# Recognition of an acyl-CoA-binding protein by a helical minibinder

The starting design was a 94-residue minibinder whose three helices lay against an acyl-CoA-binding protein from Bacteroidota. Structures and binding outcomes alike came from computation, and nothing was measured.

Target sequence: MTIEEQFEIAKQKILTLEEKPGNETMLELYRFNKQAIVGDLNIDPPKMFDFVAAAKYNAWKSVTGMSREEAMSKYINLVETLTENKRKMY

Starting binder sequence: DELEEEKELFALFRRLREAYKRYKEAKGTPEGEEAKEEFREAFKEFVRQQARVIGKPPPEDVSDEDAQIFMAYIDQHGDELEEKMRERLRELAQ

The binder met two neighboring surfaces. Side chains from all three helices gathered around the target's loop residues F49, D50 and F51. The third helix also ran across a helical face, where binder I69 rested against target L27, Y30, A55 and K56, and binder Q68 hydrogen-bonded to target N23 and the backbone of P21.

Every substitution below was made in the binder. Each mutant was compared with the template, meaning the best design up to that point.

## The aromatic loop and its surroundings

D66S replaced a third-helix aspartate that touched target V52 and formed a salt bridge with target K56. Predicted binding was greatly reduced, and the mutant could not be placed reliably on the target. Serine is short and uncharged, so the loss of the ion pair was a likely cause.

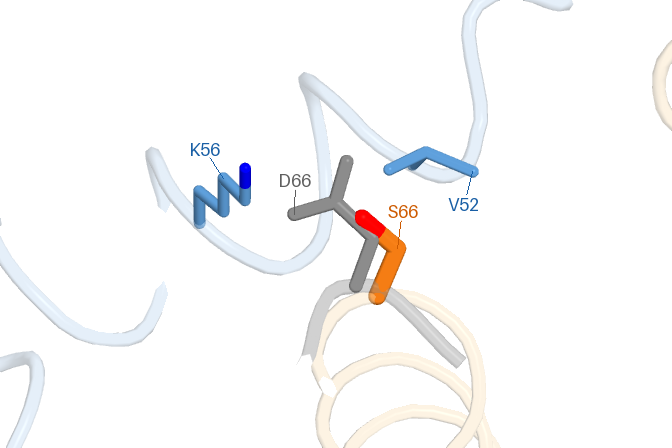
D66S is shown with target V52 and K56, with the old side chain in gray, the new one in orange and target residues in blue. The close-ups each come from a single predicted structure, whose polar contacts are dashed; the description keeps to bonds found in a majority of the models.

L9F exchanged a first-helix leucine that lay against target F49. The mutant was predicted to bind more tightly and became the template. F9 reached both F49 and F51, suggesting that a broad ring covered this aromatic pair better than leucine had. Binder F13 also met F51, while binder Q50 traded its packing against the two rings for new hydrogen bonds to target D50 and the V52 backbone.

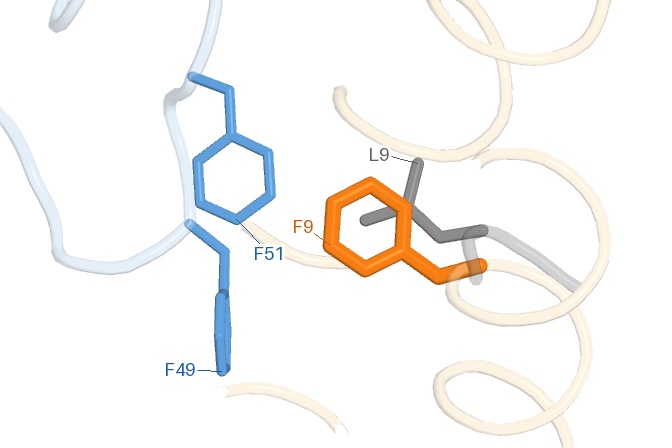
L9F is shown with target F49 and F51.

L81F put the same ring on the third helix, where leucine had contacted target F51. Predicted binding fell sharply, and no dependable arrangement of the complex emerged. The space beside F51 may have been too confined for a larger, more rigid side chain.

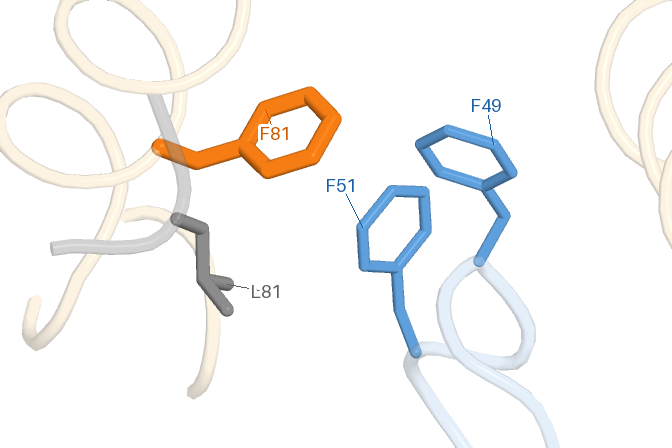
L81F is shown with target F49 and F51.

K84R altered a third-helix lysine that only grazed target F49. Predicted binding was essentially unchanged, and the lysine was retained. Arginine made no persistent contact with the target, as might be expected of a charged side chain at the edge of the site.

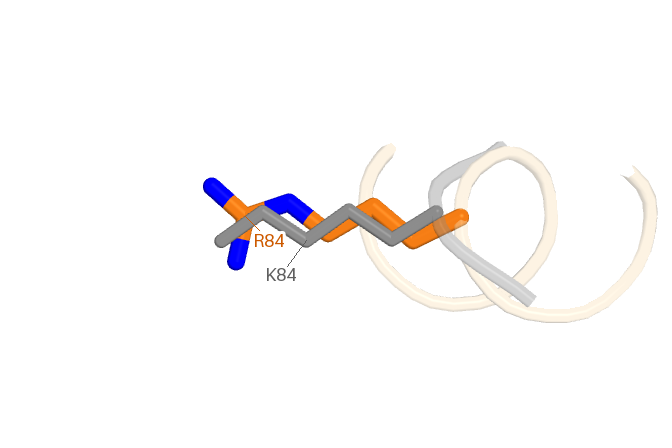
K84R is shown alone, with no target residue close enough to be drawn.

F70Y added a hydroxyl to a third-helix ring that sat against target F51, V52 and A55. This mutant was predicted to bind far more weakly, and its position on the target was uncertain. Its neighbors in the template were nonpolar, so the hydroxyl may have lacked either room or a hydrogen-bonding partner.

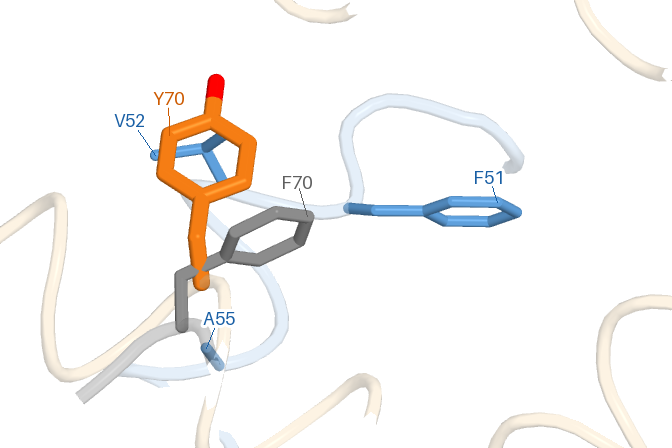
F70Y is laid onto the template's pose, with target F51, V52 and A55.

## The helical face near N23

A72G removed the methyl group with which the third helix touched target N23 and L27. Predicted binding was much reduced. Glycine only brushed N23, E24 and L27, and although binder M71 gained contact with N23, binder D66 no longer nestled against target K56. Glycine probably left a gap at the interface, and its flexible backbone may also have destabilized the helix.

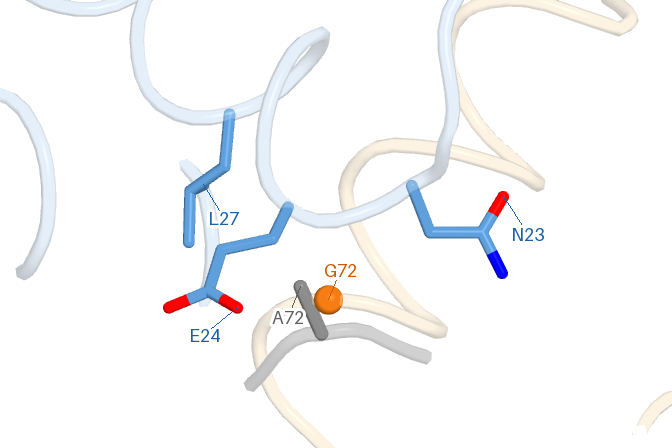
A72G is shown with target N23, E24 and L27.

## Backbone and side chains of the F49–F51 loop

Q50L replaced a second-helix glutamine that lay against target D50 and hydrogen-bonded both to it and to the backbone of F51 and V52. The result was a large drop in predicted binding, with no trustworthy pose. Leucine's side chain cannot form hydrogen bonds, so it probably left these polar groups without a partner.

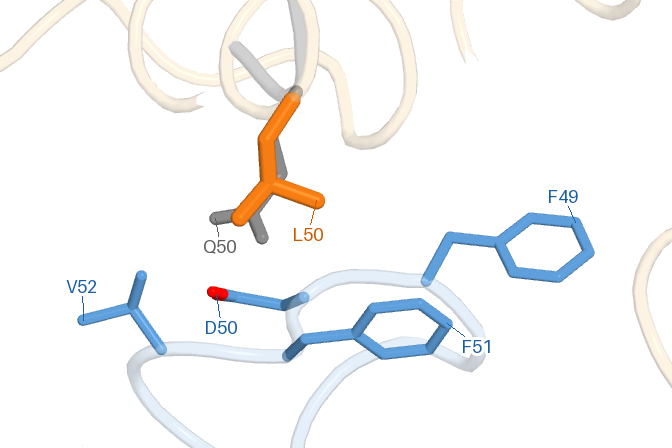
Q50L is laid onto the template's pose, with target F49, D50, F51 and V52.

V53P changed a second-helix valine in contact with target F49. Predicted binding was severely reduced, and the complex had no well-defined arrangement. Proline lacks the amide hydrogen that helical hydrogen bonding requires, and it may have distorted the segment carrying binder Q50 and I54.

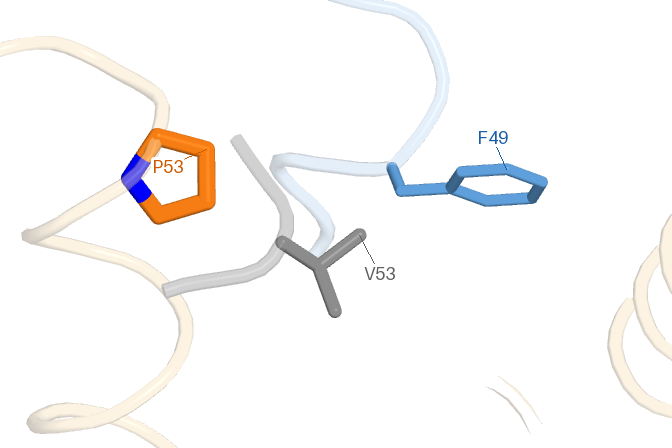
V53P is laid onto the template's pose, with target F49.

F9H exchanged the ring lying against target F49 and F51 for a smaller, polar one. The mutant was predicted to bind much more weakly. H9 scarcely reached either phenylalanine, and new contacts elsewhere, including binder F43 with target V52, did not compensate. Together with the leucine result, this suggested that the position needed a broad nonpolar surface and that aromaticity alone was insufficient.

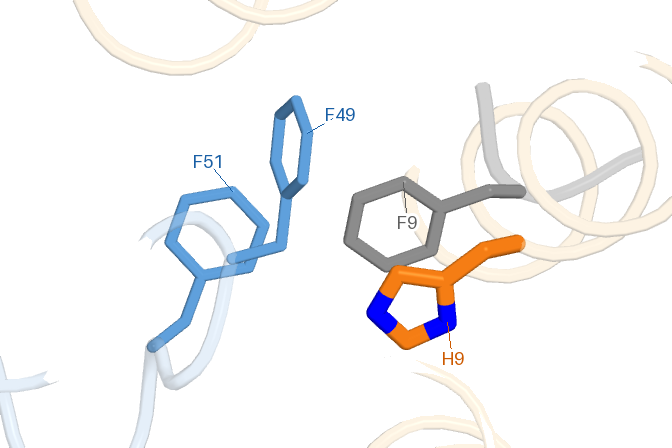
F9H is shown with target F49 and F51.

## Packing along the third helix

A72V enlarged the alanine that faced target N23 and L27. Predicted binding was improved, and valine was carried forward alongside F9. V72 kept both contacts and added target E24, while binder M71 met N23 and binder F43 met V52. The gain came despite lost hydrogen bonds from binder Y20 to target N23 and binder Y73 to target N58, and the loss of binder F13's contact with F51. The progression from glycine through alanine to valine suggested a shallow space that rewarded filling.

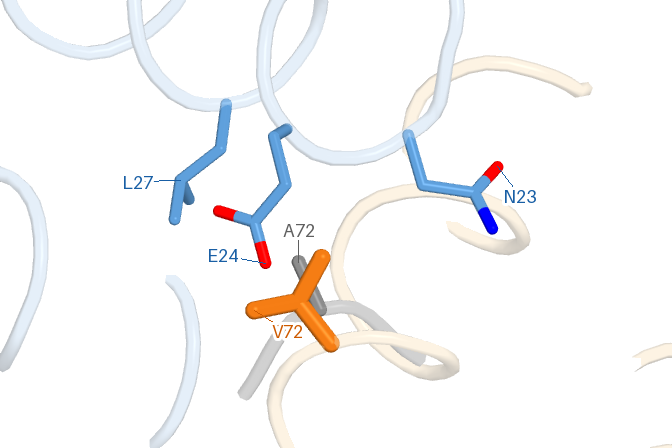
A72V is shown with target N23, E24 and L27.

M85I replaced a flexible methionine resting on target F49 and F51. This mutant was predicted to bind more tightly and became the new template. I85 touched the same rings, so its own contacts did not explain the gain. Its branched, less mobile side chain may have settled the surrounding packing, since binder F13 regained target F51 and binder Y73 recovered its hydrogen bond to target N58.

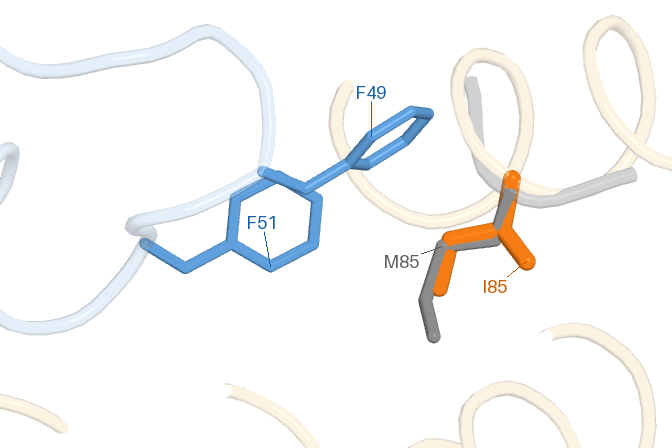
M85I is shown with target F49 and F51.

## Side chains facing D50 and F51

Q50M changed the glutamine that now lay against target F49 and D50 while hydrogen-bonding to D50 and the backbone of F51 and V52. Predicted binding was greatly reduced, and no credible pose was found. Methionine approximates glutamine's length and flexibility but lacks its amide. As with leucine, the missing hydrogen bonds were the likeliest explanation.

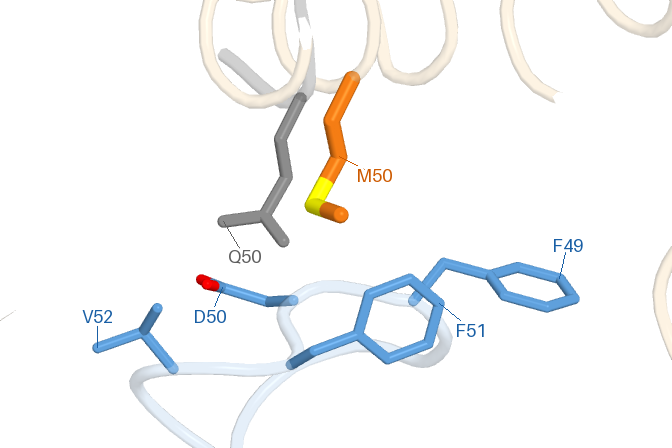
Q50M is shown with target F49, D50, F51 and V52.

L81S put a small polar residue in place of the leucine against target F51. The mutant was predicted to bind far more weakly, and its placement was unreliable. Serine probably left a cavity beside the ring or within the binder itself. Since phenylalanine had also fared badly, the position appeared to need a nonpolar side chain of about leucine's size.

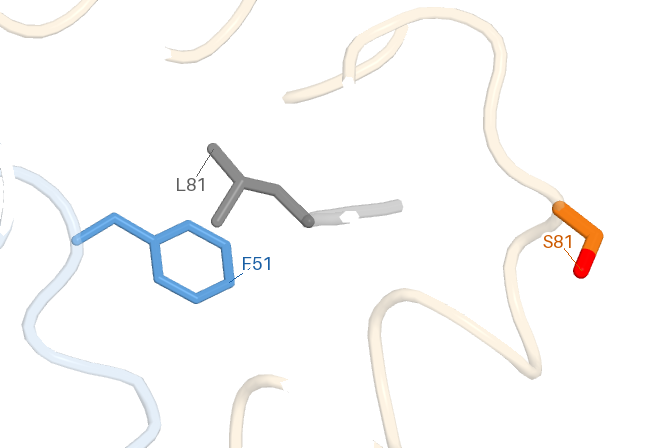
L81S is laid onto the template's pose, with target F51.

## The margins of the site

Q68R replaced a third-helix glutamine that touched target N23 and M26 and hydrogen-bonded to N23 and the P21 backbone. Predicted binding was reduced. R68 preserved these interactions and added a hydrogen bond to the backbone of target G22, but binder M71 lost contact with N23 and binder D66 lost its packing against target K56. The longer, charged side chain may have shifted the helix, at a cost that the extra hydrogen bond did not repay.

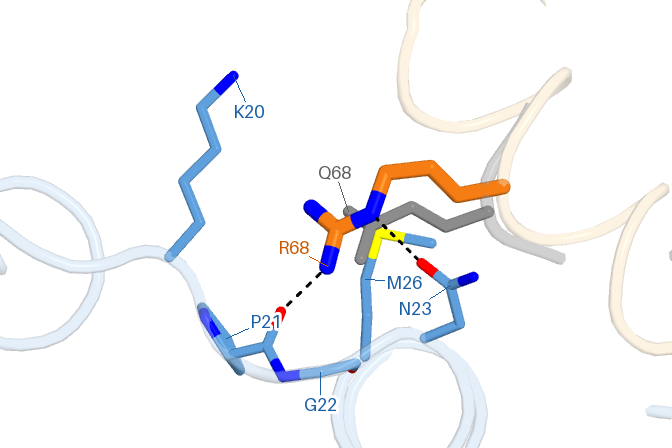
Q68R is shown with target K20, P21, G22, N23 and M26.

K84M removed the charge from a lysine that, in this template, lay against target M48. Predicted binding stayed about the same, and the substitution was not kept. M84 touched both M48 and F51. Like the arginine mutant, it suggested that this position contributed little, even when it offered additional nonpolar contact.

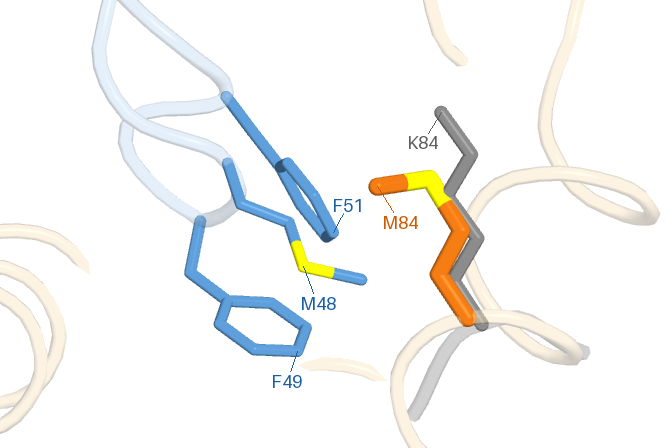
K84M is shown with target M48, F49 and F51.

E6Q neutralized a first-helix glutamate that by now only skimmed target F49. There was no appreciable change in predicted binding, and the template stood. Q6 remained just as marginal, although binder F46 gained contact with target F51. The charge here apparently mattered little.

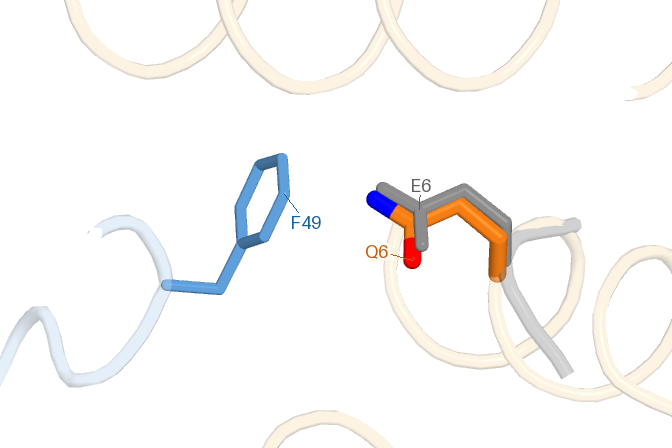
E6Q is shown with target F49.

D64E lengthened a third-helix aspartate that formed a salt bridge with target K20. Predicted binding was effectively unchanged, so aspartate remained. E64 had no lasting contact with the target, while binder F46 again met F51. The ion pair with K20 thus seemed dispensable, perhaps because it competed with water at the rim.

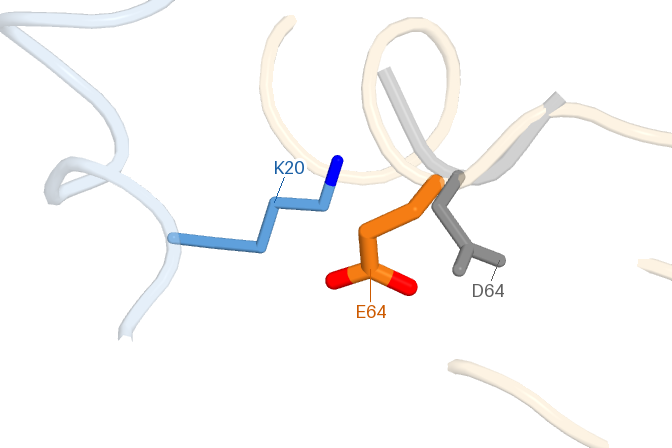
D64E is shown with target K20.

## The resulting complex

The best design combined L9F, A72V and M85I. It was predicted to bind far more tightly than the starting design, and its interface was modelled with confidence.

Final binder sequence: DELEEEKEFFALFRRLREAYKRYKEAKGTPEGEEAKEEFREAFKEFVRQQARVIGKPPPEDVSDEDAQIFMVYIDQHGDELEEKIRERLRELAQ

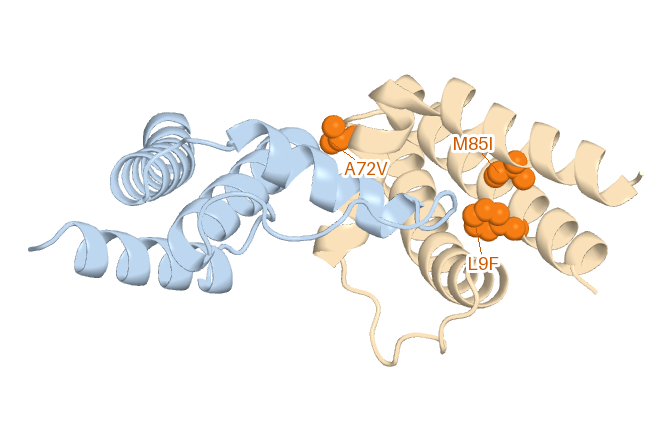
The final complex is shown with the target in pale blue, the binder in pale orange and the side chains that differ from the start as orange spheres.

## What the target asks of a binder

The predictions favored a closely fitted nonpolar enclosure for target F49 and F51, with phenylalanine at binder positions 9 and 70, leucine at 81 and isoleucine at 85. Within that enclosure they favored glutamine at binder position 50, whose amide could pair with target D50 and the neighboring backbone. Aspartate at binder position 66 supplied a counter-charge for target K56.

On the helical face, the predictions favored valine at binder position 72, against target N23, E24 and L27, and glutamine over arginine at 68. Binder I69 and Y73 also contacted this face but were never varied. Binder positions 6, 64 and 84 tolerated the substitutions tried.

The changes to avoid, according to the predictions, were polar groups in the aromatic enclosure, a much larger or smaller residue at binder position 81, loss of the amide at 50 or the charge at 66, and proline at 53 or glycine at 72. An added contact did not by itself improve predicted binding, which seemed to depend on how well each side chain fitted its surroundings.